Nanobody edits against a Gemmatimonadota MmcQ/YjbR family DNA-binding protein

The surface that the nanobody covered on this MmcQ/YjbR family protein was largely helical. A patch of valine and leucine side chains, with an asparagine alongside, adjoined an acidic helix that continued into an arginine and a methionine. All structures and changes in binding described here were computed, and none was measured.

Target sequence: MPPSALTHDDVRRLARAFPEVHEGAHMGHADLRVRDKIFASLPDDPAVVSMKIAPVNLDVLVRSDPETFRDVWGGRWVEVRLASVTRDTLRDLLEDAWRMTAPASLVNATRSDTPSVAATSERSLSH

Starting nanobody: QVQLQESGGGLVQAGGSLRLSCTYSGQNARYADLGWFRQAPGKERETVATILRIGGITQYADAVKGRFTISRDNAKDTVYLEMNSLKPEDTAVYYCASWQYIGGGRYEINWGQGTQVTVSS

A model of the two together, with the target as the first chain:
Amino acid sequence: MPPSALTHDDVRRLARAFPEVHEGAHMGHADLRVRDKIFASLPDDPAVVSMKIAPVNLDVLVRSDPETFRDVWGGRWVEVRLASVTRDTLRDLLEDAWRMTAPASLVNATRSDTPSVAATSERSLSH
Amino acid sequence: QVQLQESGGGLVQAGGSLRLSCTYSGQNARYADLGWFRQAPGKERETVATILRIGGITQYADAVKGRFTISRDNAKDTVYLEMNSLKPEDTAVYYCASWQYIGGGRYEINWGQGTQVTVSS
Repeated sequence: MPPSALTHDDVRRLARAFPEVHEGAHMGHADLRVRDKIFASLPDDPAVVSMKIAPVNLDVLVRSDPETFRDVWGGRWVEVRLASVTRDTLRDLLEDAWRMTAPASLVNATRSDTPSVAATSERSLSH
Repeated sequence: QVQLQESGGGLVQAGGSLRLSCTYSGQNARYADLGWFRQAPGKERETVATILRIGGITQYADAVKGRFTISRDNAKDTVYLEMNSLKPEDTAVYYCASWQYIGGGRYEINWGQGTQVTVSS
């Protein structure tokens, strides 16, 4: 069976697998939230969804597949075309947006381990 | 916290090949982006290759493009660096690293202990 395009209902179903996700509205558009903070937006155009992303990952995705991933929201949100994204990639993007947005206590409750001290972490490029 | 352990370093002649391995563990490890970094004596640590969890997308430093390949096997909790056509300038301690969201908008970065790669002429 050829895959059907993913829909906003598919986005909702995937996101609800994460703890404490609920739907809200912002500026007349549905959105998905954790602890009342928005991590994904469901605009009137049913062909796309937007979600929070780290800027470096956005840059990588846009360069790798500009027909699927677009930077149209100032580098902090990725716009994803549902007709061309895989379900696994969509799930992973939503999960990262949720993990970025949820409080550390909630993220740790789903994973259980003690995080390292964030003030001593350096992103990737130096010791 | 993600724990990282490198292996596979050693001495190799120029033009040769090596495969580095890094096992990663911890309950958040499957959410991590992963990468290989290196530090030659007297130089700053530099990025060699990265692999994103999302889409498995890879990036490489210019100096290693076409010679090195990063790959990830979540079933074995291992990230690899296949190094071909090695040059003496590839001599360095190679480090595995992970980074992932830990909530509240923060990244956590974890480093392995490093493995020495020495390329003789």

Residues are numbered sequentially along each chain, without an antibody numbering scheme. Each candidate was made from and compared with the parent, the best design up to that point.

Candidate 1 combined R30Y in CDR1 with I54Y in CDR2, and predicted binding was much stronger. The binder's Ile54 had rested against target Asp92, Leu93 and Asp96. Tyr54 kept those contacts, reached target Leu61 and Thr89, and hydrogen-bonded to target Asn57, while Tyr30 only grazed the acidic helix. The pose shifted, and binder Arg53 gained a salt bridge to target Glu95. A ring spanning the two helices was a plausible source of the gain, although the edits were not separated. This candidate became the parent.

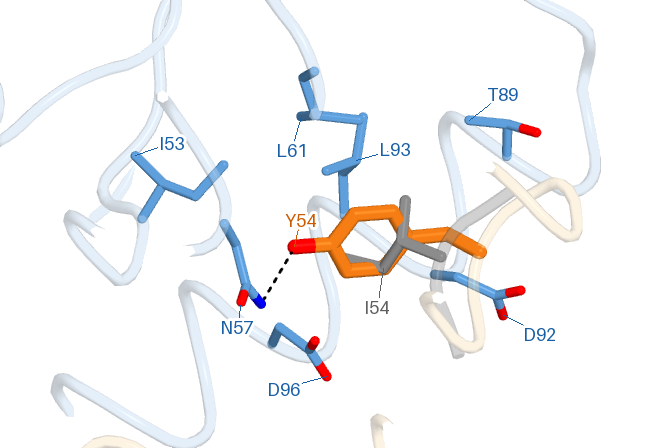
I54Y among target Asn57, Leu61, Leu93 and Asp96, with the old side chain gray, the new one orange and target residues blue. Dashes in these pictures mark polar contacts in a single prediction; the discussion ignores those that don't recur across predictions.

Candidate 2 carried E108V in CDR3, which was predicted to be neutral. The glutamate had only brushed target Ser116, whereas valine lay against the target loop from Ser116 to Ala118. Binder Tyr54 meanwhile lost touch with target Thr89. Extra contact with this loop brought no net benefit, and the parent was kept.

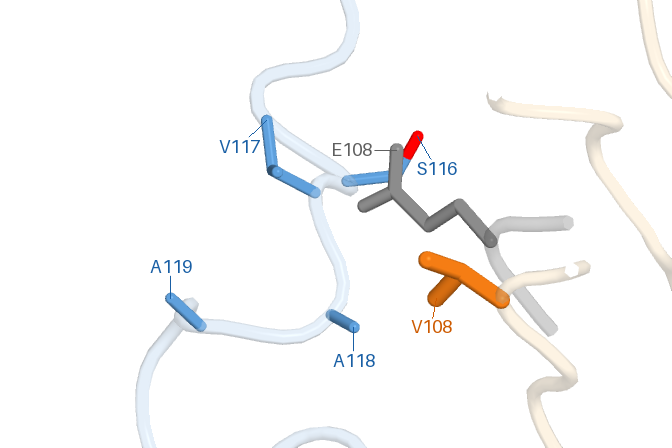
E108V beside target Ser116, Val117, Ala118 and Ala119.

With Y31F and I109P, candidate 3 left the modelled interaction about as strong as before. Phe31 still leaned on target Glu95 and Arg99 but lacked the tyrosine's hydrogen bonds to target Glu95 and Arg111. Pro109 gave up the isoleucine's contact with target Leu125. New hydrogen bonds elsewhere in the shifted pose may have compensated. Neither edit was carried forward.

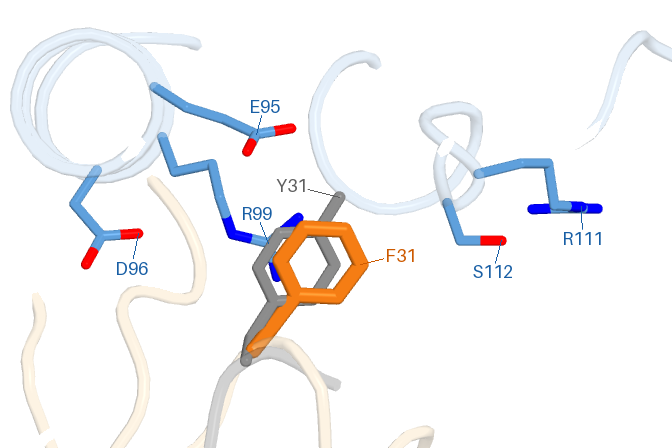
Y31F near target Glu95, Arg99 and Arg111.

Candidate 4 paired Y54H with T58G and was predicted to be strongly deleterious. Where Tyr54 had spanned both helices, His54 engaged only target Asp92. Gly58 lost the threonine's faint contact with target Val60 and Ser64, and the nanobody adopted a different pose. The smaller, more polar histidine probably suited the target's leucines poorly, though glycine may also have loosened CDR2. Both edits were dropped.

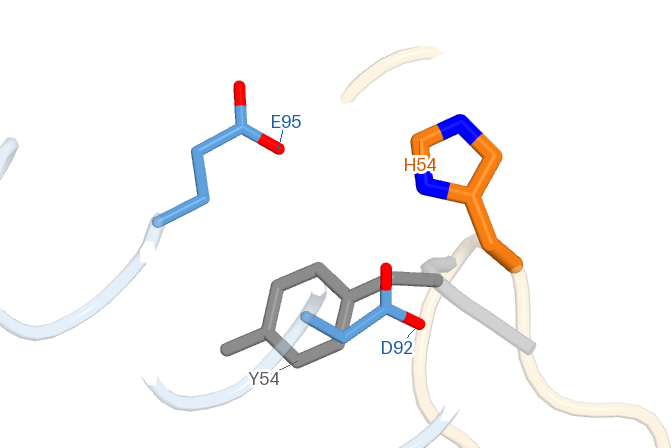
Y54H with target Asp92 and Glu95, the old binder overlaid on the new pose.

R53N and E108D in candidate 5 made predicted binding much weaker. Binder Arg53 had formed salt bridges with target Asp92, Glu95 and Asp96 and a hydrogen bond to the Asp92 backbone. The short, uncharged asparagine scarcely reached Asp92, and the pose shifted. Since binder position 108 had little contact to lose, the missing positive charge was the likelier cause. The parent stayed.

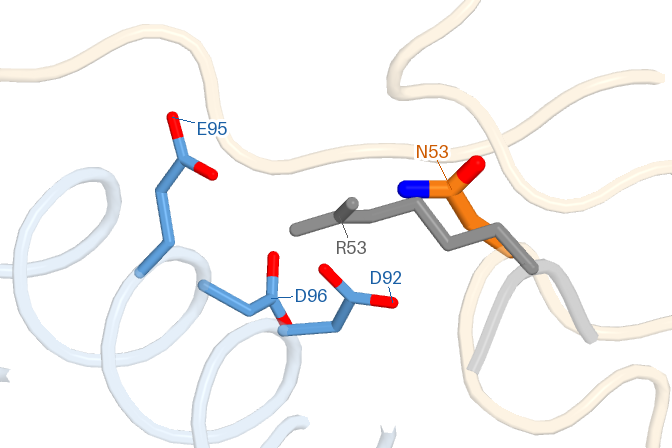
R53N opposite target Asp92, Glu95 and Asp96.

Candidate 6 introduced Y101E in CDR3, and the modelled interaction got stronger. Tyr101 had touched target Ala54, Pro55 and Met100 and hydrogen-bonded to target Arg76. In a shifted pose, Glu101 lay against target Arg99 and Met100, with a backbone hydrogen bond to Arg99. Binder Gly104 and Gly105 gained backbone hydrogen bonds to target Ala102 and Met100, respectively. No salt bridge appeared, so the benefit may have come from better seating of the loop. This became the parent.

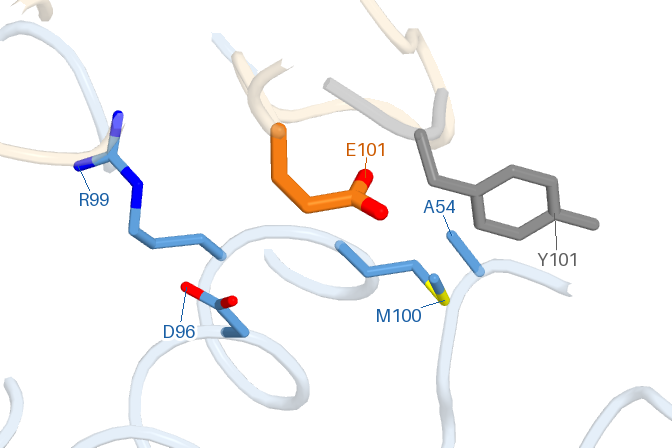
Y101E with target Ala54, Asp96, Arg99 and Met100, the old binder overlaid on the new pose.

The CDR1 edits Y30H and D33N of candidate 7 were together predicted to be beneficial. His30 hydrogen-bonded to target Arg111, where the tyrosine had made no lasting contact. Asn33 gave up the aspartate's hydrogen bond to target Asn57 but also removed a negative charge close to target Asp96, which gained a hydrogen bond from binder Tyr54. The new bonds, the relief of repulsion or both could have helped. Both edits entered the parent.

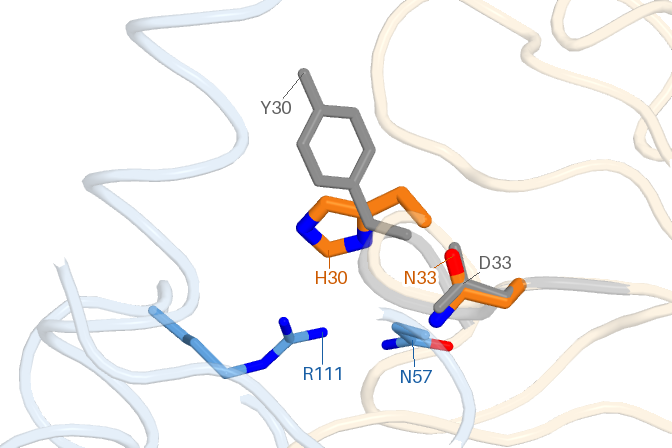
Y30H and D33N with target Asn57 and Arg111, the old binder overlaid on the new pose.

For candidate 8, with Y31T and G55W, predicted binding was far weaker. Thr31 lost the ring's contacts with target Glu95 and Arg99, while the bulky Trp55 only skimmed target Thr86 and Thr89. The pose moved, and binder Asn28 lost its hydrogen bond to target Arg99. Either removing the ring or replacing a flexible glycine could have been responsible, and neither edit was kept.

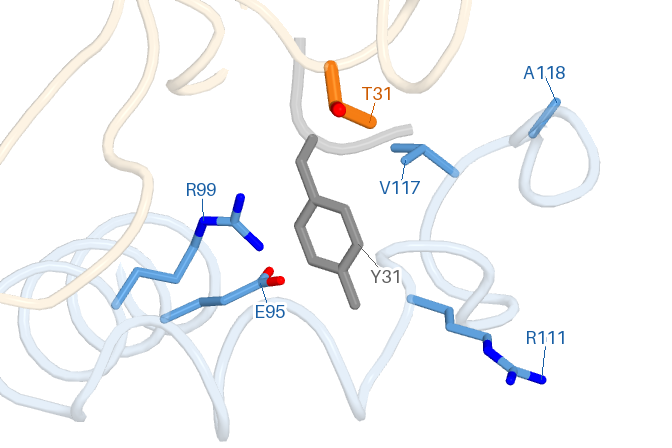
Y31T with target Glu95, Arg99, Arg111 and Ala118.

Candidate 9 carried Y54W and E108L, and the modelled interaction got much weaker. Trp54 retained the tyrosine's neighbours and added target Ile53, but lost the hydrogen bond to target Asn57. Binder Leu52 also lost contact with that asparagine, and Leu108 had no stable partner. The larger ring may have disturbed the surrounding fit, although the contacts did not fully explain so large a loss. The parent was unchanged.

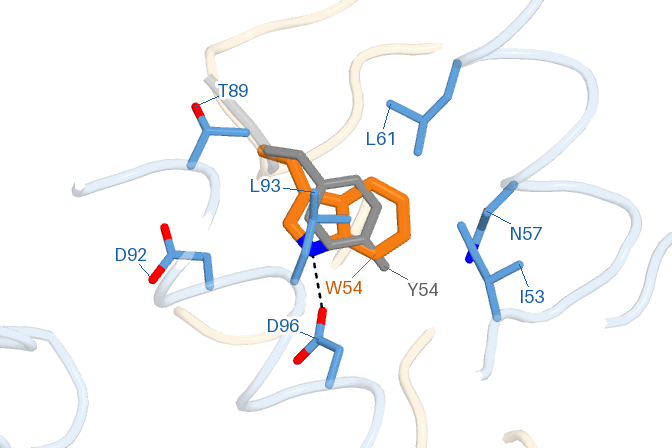
Y54W among target Ile53, Asn57, Leu61, Leu93 and Asp96.

Y54M and Y107M, in candidate 10, were predicted to be neutral. Met54 touched only target Leu93 and Asp96 and made neither of the tyrosine's hydrogen bonds, while binder position 107 remained at the margin of the interface. Unless Met107 compensated, those bonds were apparently dispensable when a flexible hydrophobic side chain occupied the site. The edits were not adopted.

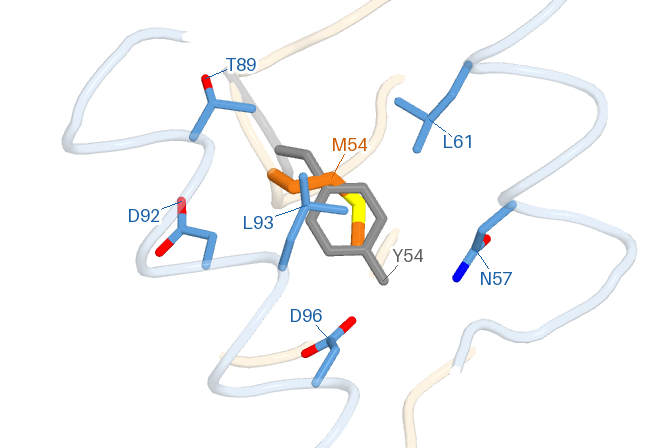
Y54M with target Asn57, Leu61, Leu93 and Asp96.

Candidate 11 combined T50S with L52F and had much weaker predicted binding. Binder Leu52 had nestled against target Asn57, Val60 and Leu61, but phenylalanine kept only Val60, which Ser50 no longer brushed. Nearby, binder Ile57 lost target Leu61 and Phe69, suggesting that the rigid ring fitted this patch poorly. The parent was retained.

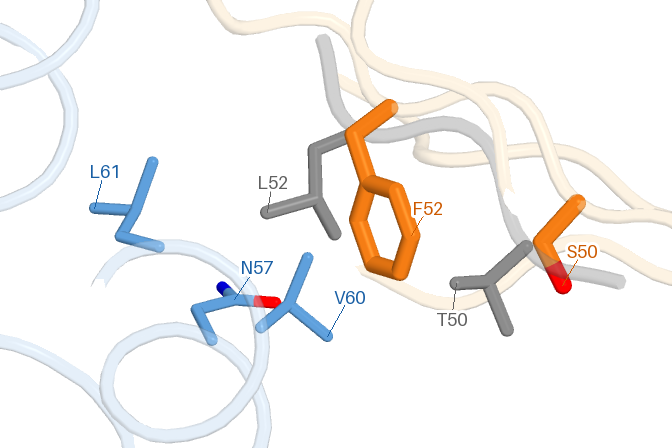
L52F and T50S beside target Asn57, Val60 and Leu61.

Y31W alone, in candidate 12, made no appreciable difference to predicted binding. Tryptophan lay against target Glu95 and Arg99 as tyrosine had, and added a hydrogen bond to Glu95. Together with the earlier phenylalanine, this suggested that various aromatic rings could cover those long side chains. Tyr31 stayed in the parent.

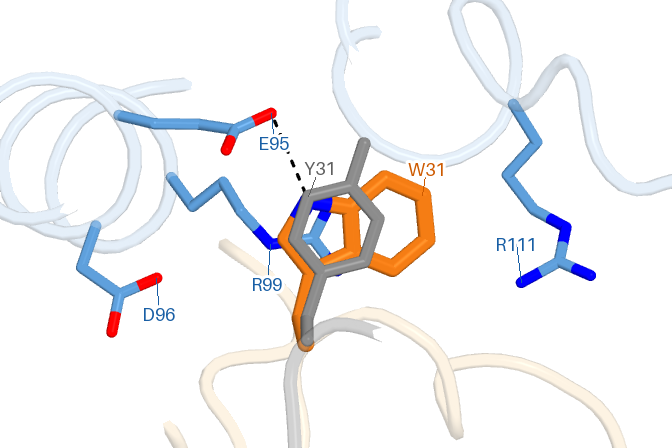
Y31W near target Glu95, Asp96, Arg99 and Arg111.

Candidate 13 brought L52E and I57R, a pair predicted to be highly deleterious. Binder Arg57 kept the isoleucine's contacts and added a hydrogen bond to target Ser64 and a salt bridge to target Asp65. Glu52, however, placed a charge against target Val60 and Leu61 and lost target Asn57, whose hydrogen bond with binder Tyr54 also disappeared. The cost of stripping water from a carboxylate may have outweighed the new polar bonds. Both edits were discarded.

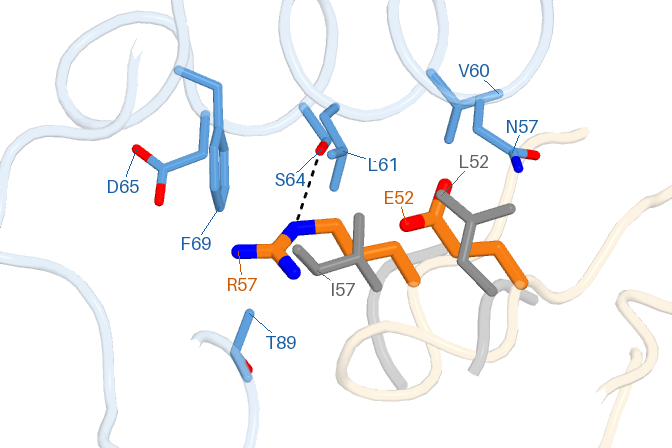
I57R and L52E with target Val60, Leu61, Ser64, Asp65 and Phe69.

In candidate 14, I102T left the modelled interaction essentially level. Both side chains only skirted target Arg99, Ala104 and Val107, so this CDR3 position seemed to contribute little, even though the pose shifted. The parent stood.

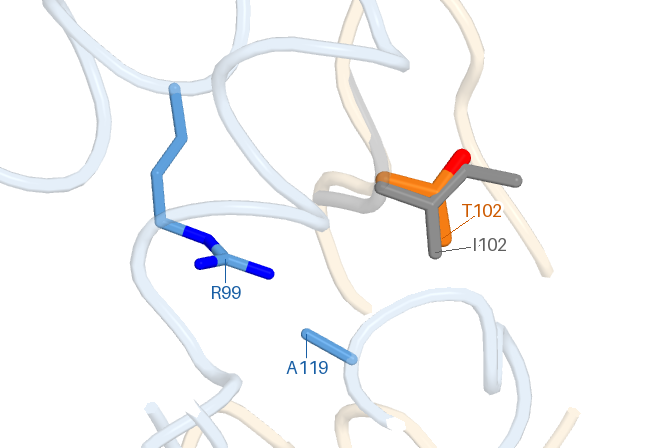
I102T near target Arg99 and Ala119.

Candidate 15 paired L52M with I109Q, and predicted binding fell sharply. Met52 held target Asn57 and Val60 but lost Leu61, and binder Ile57 again came away from target Leu61 and Phe69. Gln109 lost the isoleucine's contacts with target Arg123 and Leu125. Because proline had been tolerated at binder position 109 in an earlier parent, the disturbance in CDR2 seemed the likelier cause. Neither edit was kept.

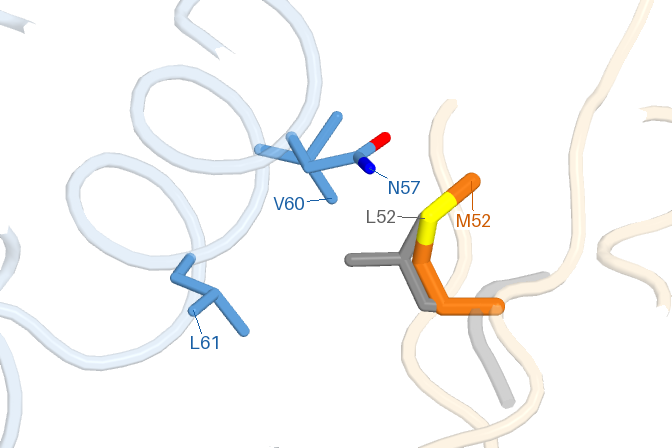
L52M beside target Asn57, Val60 and Leu61.

The best design overall was candidate 7, which differed from the start by R30H, D33N, I54Y and Y101E. Its predicted binding was much stronger than that of the starting nanobody, and its interface was modelled with confidence.

Final nanobody: QVQLQESGGGLVQAGGSLRLSCTYSGQNAHYANLGWFRQAPGKERETVATILRYGGITQYADAVKGRFTISRDNAKDTVYLEMNSLKPEDTAVYYCASWQEIGGGRYEINWGQGTQVTVSS

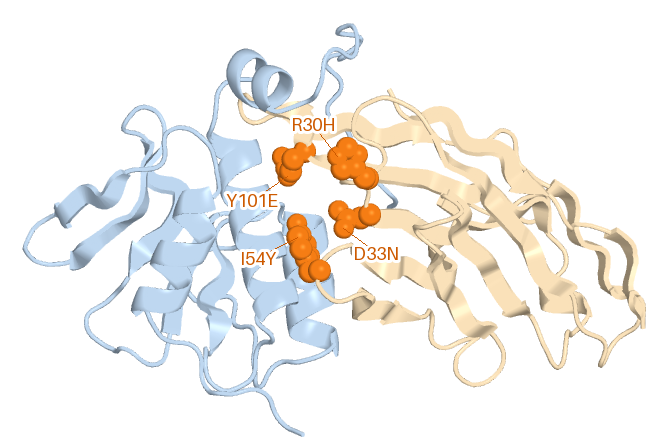
The final complex, with the target pale blue, the binder pale orange and side chains that differ from the start as orange spheres.

Against this target, the predictions favored an interface built around CDR2: Leu52 and Ile57 on the hydrophobic patch around target Leu61, a positive Arg53 facing target Asp92, Glu95 and Asp96, and Tyr54 between the helices, with methionine a possible substitute. In CDR1 they favored an aromatic residue at position 31, and a hydrogen-bonding His30 together with an uncharged Asn33. In CDR3 they favored Glu101, with the backbone of Gly104 and Gly105 bonded to target Ala102 and Met100. Binder positions 102 and 108 offered no gain from the single edits tried.

The predictions disfavored candidates that replaced binder Leu52, removed the charge at 53, put histidine or tryptophan at 54, or combined a small residue at 31 with a bulky one at 55. Each of those losses came from paired edits, so the share of any single position remained an inference.